The target was a bacterial deoxyribose-phosphate aldolase.

Target sequence: MLKLESFIDHTLLKPETTSNDIRKLCKEAREYNFRTVCINPSYIELAVSELKNTDVAVGTVCGFPLGATRTEIKVYEAETAENSGASEIDMVANIGAIKEGAFELVKKDIARVRRALVGSTVLKVILECALLDDEEIESAAKIVADCGADFVKTSTGFFGGATLHHVSLLFNTVGKKTGIKAAGGIRDVKTVLAMIEAGASRIGTSSAVSIMEEYRNRSNNAGS

Starting minibinder sequence: MSEAEEETSDYLHLLMFYNDGIHNGKLSEEEKEELIEEIKEFIETVTNEEKKKRAKNILKDLQ

Backbone model:
């Protein structure tokens, strides 16, 4: 009954990633039946082609990793990604705006991207929690939820990773309405299950294959 | 497996079932009914108050 693979966004966002790396990522994703692959926008069409006739969705990023580009550029990036076949989009919020309490700008930025996408396209908003204090996280997460994003996401993976504290805080702030995606530095089953217990409903990881192999071994040994 | 470990395992099962259904769009009416019954059973036996509170909140959301 428990399908851990359905919680996993199989991720490869390193700048040196090649098309052969993406083909391997997609092969692994269809073999394990992960929820998505999460890749940089220049690989969307390749991923769509590789995952054709499978249940695996193509996810990408927007304004990544800094969140500091203009809102109209994030909108254009998101629209282009959707038109190219991405069905899930992880945008980065304007982190500097969060830090200075410019919450109308934070809200406008997210709302414009949400509005530019069809309702069925999953929008996740990355806060980069390692750069924020708890009050900044709470305030930004409420805005993410109010804008109709499907998930709030802890981290890009470039500036620190998810912690149990951050996931618990996000869950207690918005977790009834909005999914929580934990990402960054998640490399084993124990951590994945702890993040889910803390409230995560999506896991972003580049270690998904080793996690699934460990998970299936635990399940087999528990059944023996 | 200790009672605490079994309780945690049961709790994780409920969370994964619920979260997959709500946020990943997989919960049929039959699965929803199954989840409701499992949550009710968990609530009757759970000793951890935080887990009990979360389980009650999930049940309320589903009904």
């Amino acid at each position: 009954m428990l399908k851990l693979e359905s919680f996993i966004d199989h991720t490869l966002l390193k700048p040196e990633t090649t098309s052969n790396d993406i083909r391997k990522l997609c092969k692994e994703a269809r073999e394990y039946n992960f929820r998505t692959v999460c890749i940089n926008p220049s690989y969307i069409e390749l991923a769509v082609s590789e995952l054709k006739n499978t249940d695996v969705a193509v996810g990408t990023v927007c304004g990544f990793p800094l969140g500091a580009t203009r809102t109209e550029i994030k909108v254009y990036e998101a629209e282009t990604a959707e038109n190219s076949g991405a069905s899930e989009i992880d945008m980065v919020a304007n982190i500097g705006a969060i830090k200075e309490g410019a919450f109308e700008l934070v809200k406008k930025d997210i709302a414009r991207v949400r509005r530019a996408l069809v309702g069925s396209t999953v929008l996740k908003v990355i806060l980069e929690c390692a750069l924020l204090d708890d009050e900044e996280i709470e305030s930004a997460a409420k805005i993410v939820a109010d804008c109709g994003a499907d998930f709030v996401k802890t981290s890009t993976g470039f500036f620190g990773g998810a912690t149990l504290h951050h996931v618990s805080l996000l869950f207690n702030t918005v977790g009834k309405k909005t999914g929580i995606k934990a990402a960054g530095g998640i490399r084993d089953v124990k951590t994945v299950l702890a993040m889910i217990e803390a409230g995560a409903s999506r896991i972003g990881t580049s270690s998904a294959v080793s996690i699934m192999e460990e998970y299936r071994n635990r399940s087999n040994n528990a059944g023996s | 497996m200790s009672e605490a470990e079994e309780e945690t395992s049961d709790y994780l099962h409920l969370l994964m079932f619920y979260n997959d259904g709500i946020h990943n769009g997989k919960l049929s009416e039959e699965e929803k009914e199954e989840l409701i019954e499992e949550i009710k059973e968990f609530i009757e036996t759970v000793t951890n108050e935080e887990k009990k509170k979360r389980a009650k909140n999930i049940l309320k959301d589903l009904q």

All structures and outcomes described here were predicted by a model, and none was tested experimentally.

The first candidate carried p.His23Phe in helix 1 of the binder, which was predicted to be beneficial for binding. The starting design could not be placed reliably on the target, whereas Phe23 settled against target Phe151, Thr178, Gly179 and Ser201. A nonpolar aromatic ring probably suited this patch better than the polar imidazole. This candidate became the template, the running best on which subsequent substitutions were made.

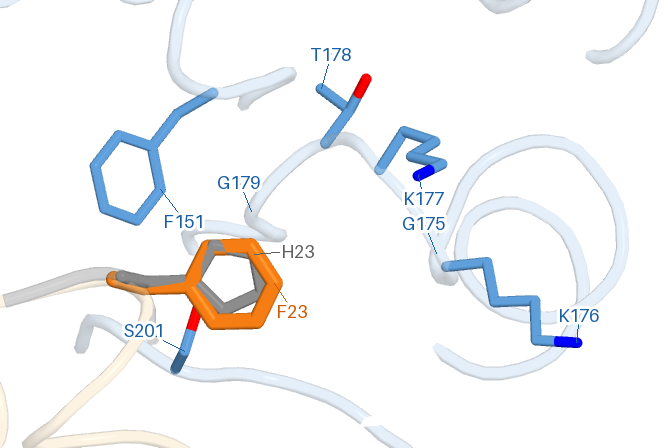
Substitution p.His23Phe near target Phe151, Thr178, Gly179 and Ser201, with the old side chain in gray, the new one in orange and target residues in blue. In every panel, a dashed line is a polar contact in that particular model; the description keeps to bonds found in a majority of the models.

Predicted binding after p.Phe23Ile was weaker. With the ring removed from the patch around target Phe151, the binder again lacked a dependable placement. Hydrophobicity alone was apparently insufficient, as the shorter, branched isoleucine could not supply a broad, flat face. Phe23 was retained.

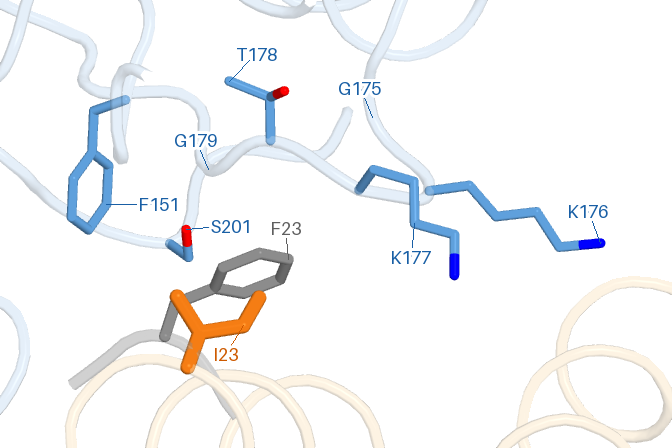
Substitution p.Phe23Ile, overlaid on the template's pose, near target Phe151, Thr178, Gly179 and Ser201.

The helix 1 substitution p.Thr8Arg gave a large gain in computed affinity. Thr8 had made no consistent contact, but the longer, positively charged arginine lay against target Glu197 and formed a salt bridge with it. Binder Lys51, in helix 3, also gained a salt bridge to that glutamate, suggesting that both helices were now anchored to one acidic residue. Arg8 entered the template.

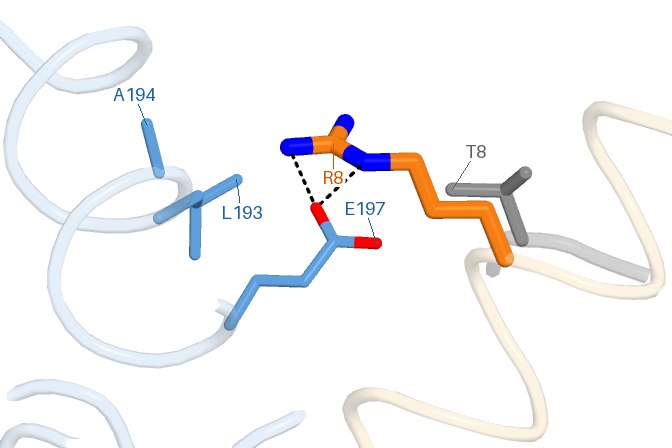
Substitution p.Thr8Arg beside target Leu193, Ala194 and Glu197.

Once p.Met16Arg was introduced into helix 1, the design was predicted to bind far more weakly. Met16 had nestled among target Leu2, Leu4, Phe7 and Ile196, and with arginine no reliable binding arrangement emerged. The likely cause was the cost of burying a charge among hydrocarbon side chains. The template kept Met16.

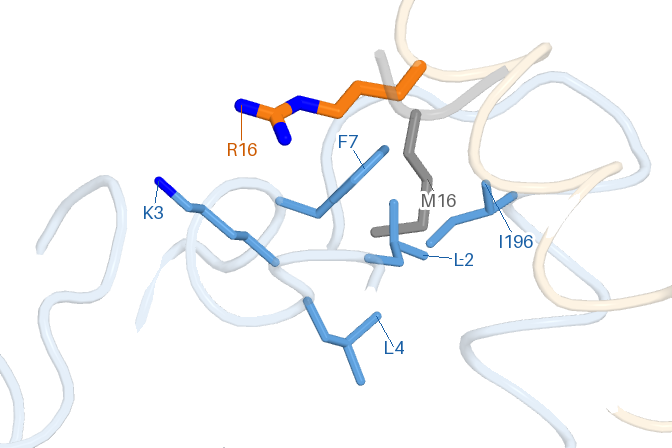
Substitution p.Met16Arg among target Leu2, Leu4, Phe7 and Ile196.

When the binder carried p.Phe23Gln, its modelled affinity fell sharply. The ring's packing against target Phe151, Thr178, Gly179 and Ser201 gave way to hydrogen bonds from the Gln23 backbone to target Arg35 and from Gln23 to the target Ser201 backbone. Binder Asn24 changed its bonding to target Arg35 and lost its bond to target Arg202, while binder Leu15 gained contact with target Ile196. These new interactions apparently could not replace aromatic packing, and the candidate was set aside.

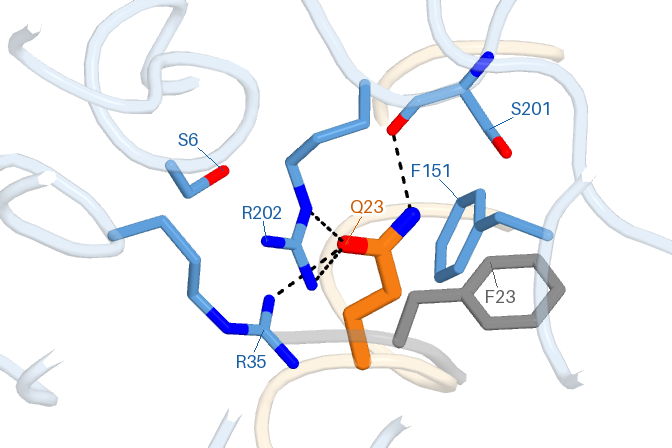
Substitution p.Phe23Gln, with the template overlaid on the new pose, near target Arg35, Phe151, Ser201 and Arg202.

The model estimated that p.Asn19Lys, in helix 1, greatly diminished binding. Lysine preserved the contacts of Asn19 with target Phe7 and Ser201, and additionally touched target Gly199 and hydrogen-bonded to its backbone. The contacts alone did not explain the loss, although partial burial of an unpaired charge may have contributed. The template was unchanged.

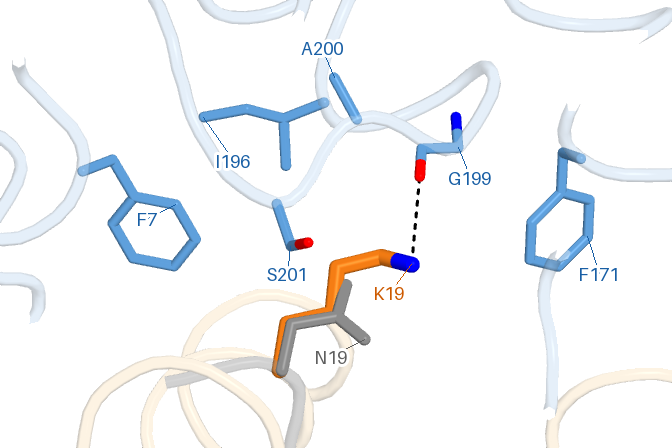
Substitution p.Asn19Lys beside target Phe7, Gly199 and Ser201.

In helix 3, p.Lys51Leu was predicted to be strongly detrimental. Lys51 had formed a salt bridge with target Glu197, and the leucine candidate could not be positioned with confidence. A nonpolar side chain was presumably a poor neighbor for the carboxylate, offering neither charge nor a hydrogen-bond donor. Lys51 stayed.

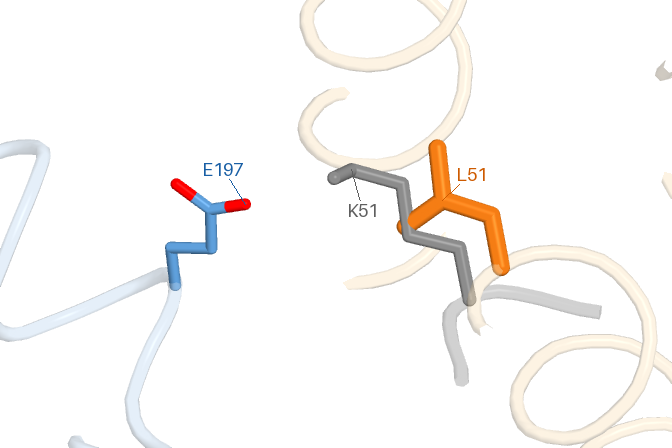
Substitution p.Lys51Leu shown with target Glu197.

Computed binding after p.Arg8Ser was weaker. Serine, like the original threonine, made no lasting contact and seemed too short to reach target Glu197. Along with the Arg8 salt bridge, the binder lost the Lys51 bridge to that glutamate and the contact of Met16 with target Ile196. Arg8 thus appeared to steady interactions beyond its own, and it was kept.

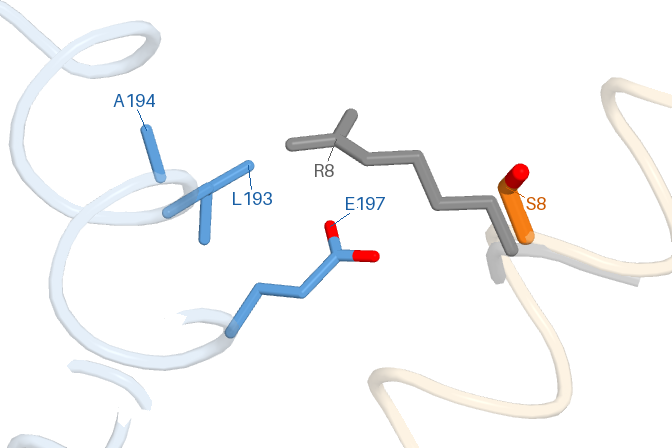
Substitution p.Arg8Ser beside target Leu193, Ala194 and Glu197.

The candidate with p.Asn19Gln showed a large gain in predicted affinity. Whereas asparagine had rested against target Phe7 and Ser201, glutamine lay against target Gly199 and Ser201 and hydrogen-bonded to the target backbone at Ile196 and Ala200. The extra methylene probably brought the amide within reach of the main chain without the charge that lysine had introduced. This candidate became the template.

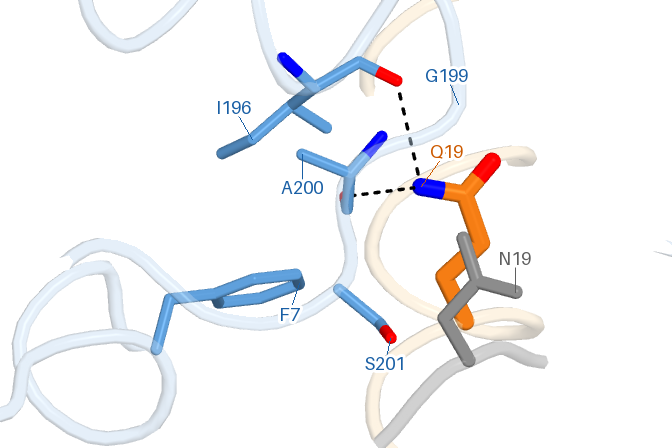
Substitution p.Asn19Gln among target Phe7, Ile196, Gly199, Ala200 and Ser201.

With p.Met1Gly in its N-terminal loop, the binder was modelled as neither tighter nor weaker. Neither residue engaged the target consistently, so removing the side chain presumably cost the interface little. The substitution was not carried forward.

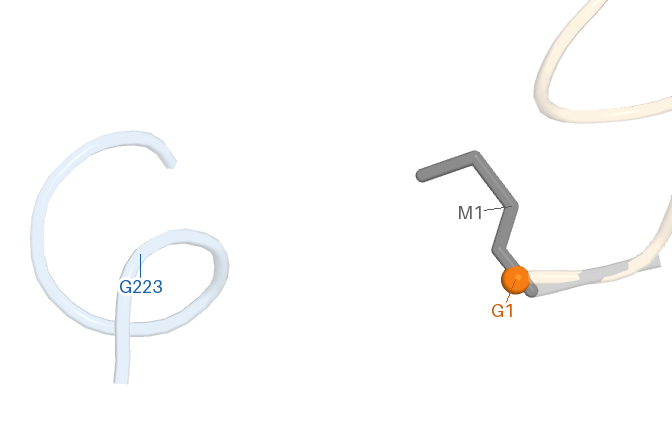
Substitution p.Met1Gly shown with target Gly223.

When the binder carried p.Lys51Gln, its expected affinity held about steady. In the template containing Gln19, Lys51 only grazed target Glu197, and glutamine did the same. A long, neutral polar side chain therefore seemed adequate in this setting, although the template retained lysine.

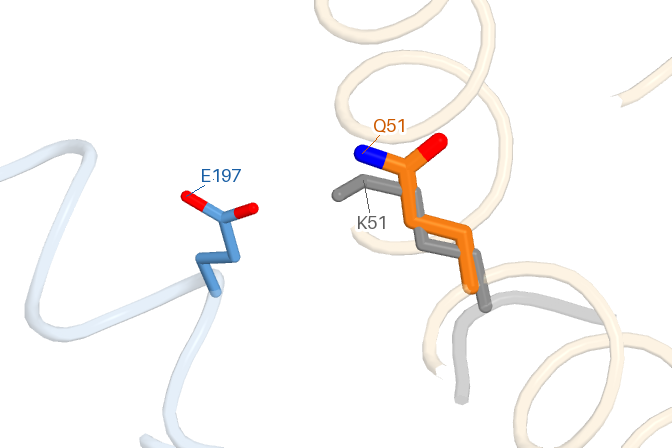
Substitution p.Lys51Gln shown with target Glu197.

By the model's estimate, p.Asn24His in helix 1 reduced binding substantially. Asn24 had hydrogen-bonded to target Arg202, to the target Ser201 backbone and, through its own backbone, to target Arg35. Histidine bonded to the same residues and to the target Ser6 backbone, and pressed against target Phe7, Arg35 and Arg202. Elsewhere, binder Arg54 gained a bond to the target Glu197 backbone, while binder Gln19 met target Phe7 but lost its bond to target Ile196. The bulkier ring may have disturbed Gln19 enough to outweigh the additions. Asn24 was retained.

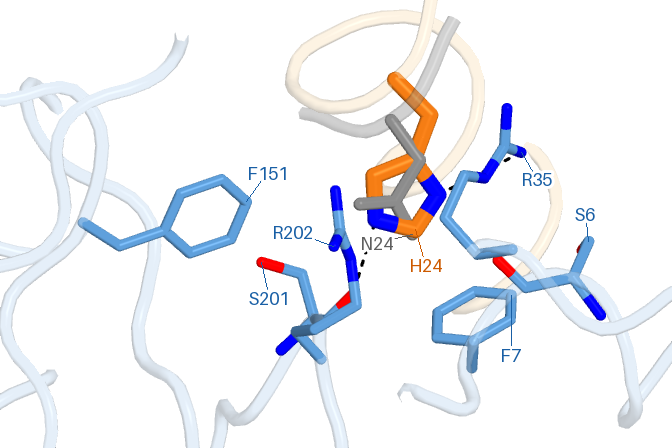
Substitution p.Asn24His among target Ser6, Phe7, Arg35, Ser201 and Arg202.

For predicted binding, the helix 3 substitution p.Arg54Lys was highly detrimental. Arg54 had rested on target Phe171, whereas lysine found no stable partner, although binder Gln19 picked up contact with target Phe7. Since the charge was conserved, the loss probably reflected the reach of arginine or the fit of its flat guanidinium group against an aromatic ring. The template kept Arg54.

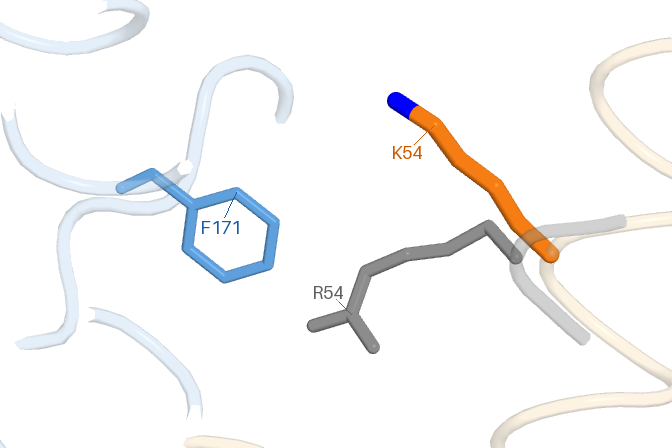
Substitution p.Arg54Lys beside target Phe171.

Modelled binding after p.Leu12Gln, in helix 1, was much weaker. Leucine had leaned on target Glu197, but glutamine contacted target Leu193 instead, and binder Arg54 gained a hydrogen bond to the target Glu197 backbone. Leu12 may have provided nonpolar cover for the aliphatic part of the glutamate, which an amide would do poorly. The candidate was discarded.

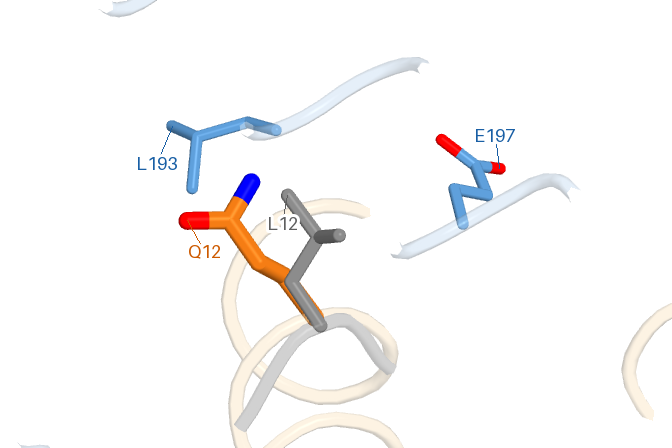
Substitution p.Leu12Gln near target Leu193 and Glu197.

One helical turn further along, p.Leu15Arg produced a large loss in computed affinity. Leu15 had also lain against target Glu197, while arginine merely brushed target Phe171, Glu197 and Gly199. Binder Leu12 gained contact with target Ile196, but binder Met16 lost it, and binder Arg54 left target Phe171. Despite the nearby negative charge, arginine formed no salt bridge and seemed to unsettle its neighbors. Leu15 remained.

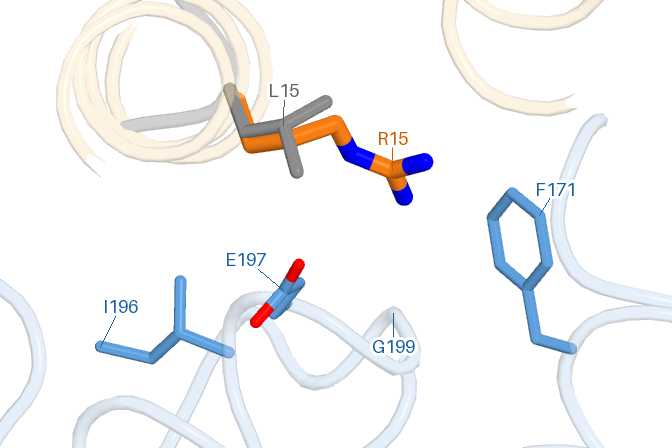
Substitution p.Leu15Arg near target Phe171, Ile196, Glu197 and Gly199.

Once p.Lys51Thr was introduced, the design became a far weaker binder in the prediction. The marginal contact of Lys51 with target Glu197 disappeared, as did the packing of binder Tyr11 on that residue. Binder Gln19 touched target Phe7 but lost its hydrogen bonds to target Ile196 and Ala200. Taken with the leucine and glutamine candidates, this suggested that position 51 needed both length and polarity. Threonine was not adopted.

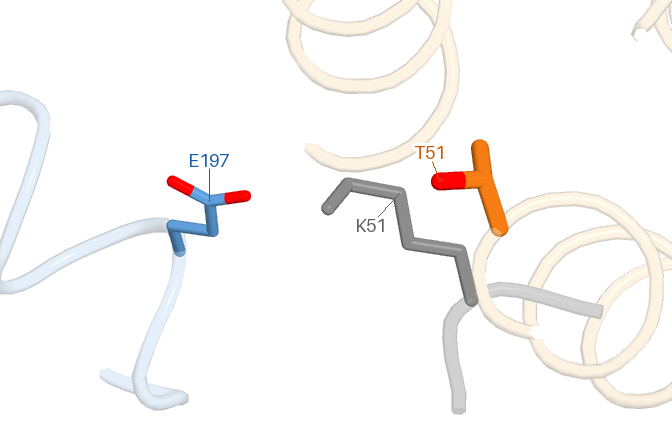
Substitution p.Lys51Thr shown with target Glu197.

With p.Phe17Trp in helix 1, predicted affinity stayed about level. Phe17 had touched target Leu2, whereas tryptophan made no persistent contact, implying that this interaction contributed little. The template was left as it was.

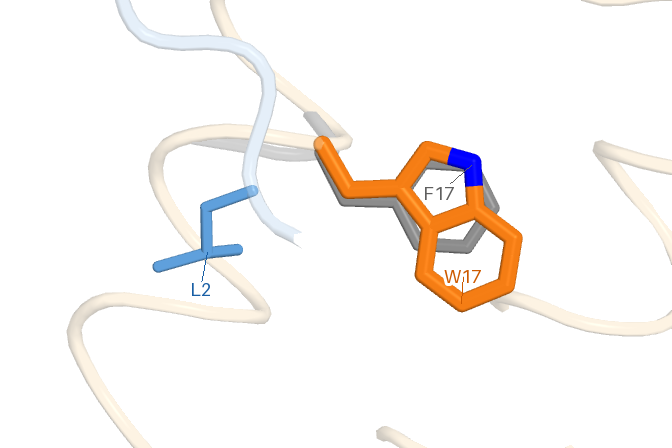
Substitution p.Phe17Trp beside target Leu2.

The best design overall carried p.Thr8Arg/p.Asn19Gln/p.His23Phe. It had a confidently modelled interface and was predicted to bind far better than the starting design.

Final sequence: MSEAEEERSDYLHLLMFYQDGIFNGKLSEEEKEELIEEIKEFIETVTNEEKKKRAKNILKDLQ

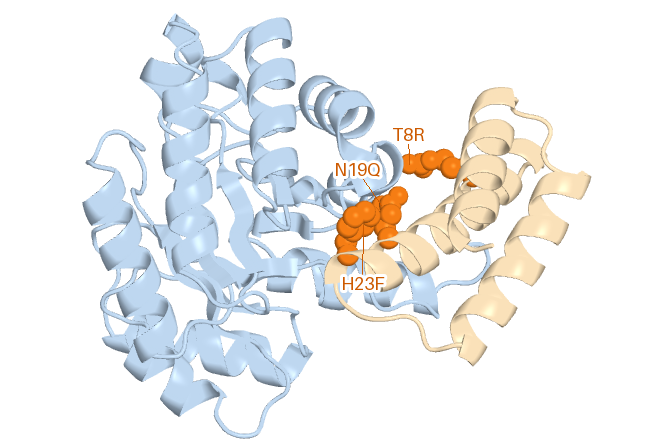
The final complex, with the target in pale blue, the binder in pale orange and side chains that differ from the start as orange spheres.

Overall, the predictions favored an interface carried by binder helix 1 and supported by helix 3. Its nonpolar anchors were an aromatic ring at binder position 23, against target Phe151, and a hydrophobic side chain at 16, among target Leu2, Leu4, Phe7 and Ile196. Target Glu197 was best met by arginine at binder position 8, flanked by Tyr11, Leu12 and Leu15. Neutral amides suited the target backbone, with glutamine preferred at binder position 19 and asparagine at 24, while binder Asp20, which was never varied, formed a salt bridge with target Arg35. In helix 3, the predictions favored a long polar residue at 51 and arginine at 54, against target Phe171. Binder positions 1 and 17 tolerated the changes tried. The predictions argued against positive charge at binder positions 15, 16 and 19, a short side chain at 8, a polar one at 12, a short or nonpolar one at 51, lysine at 54, a bulkier ring at 24 and loss of the ring at 23.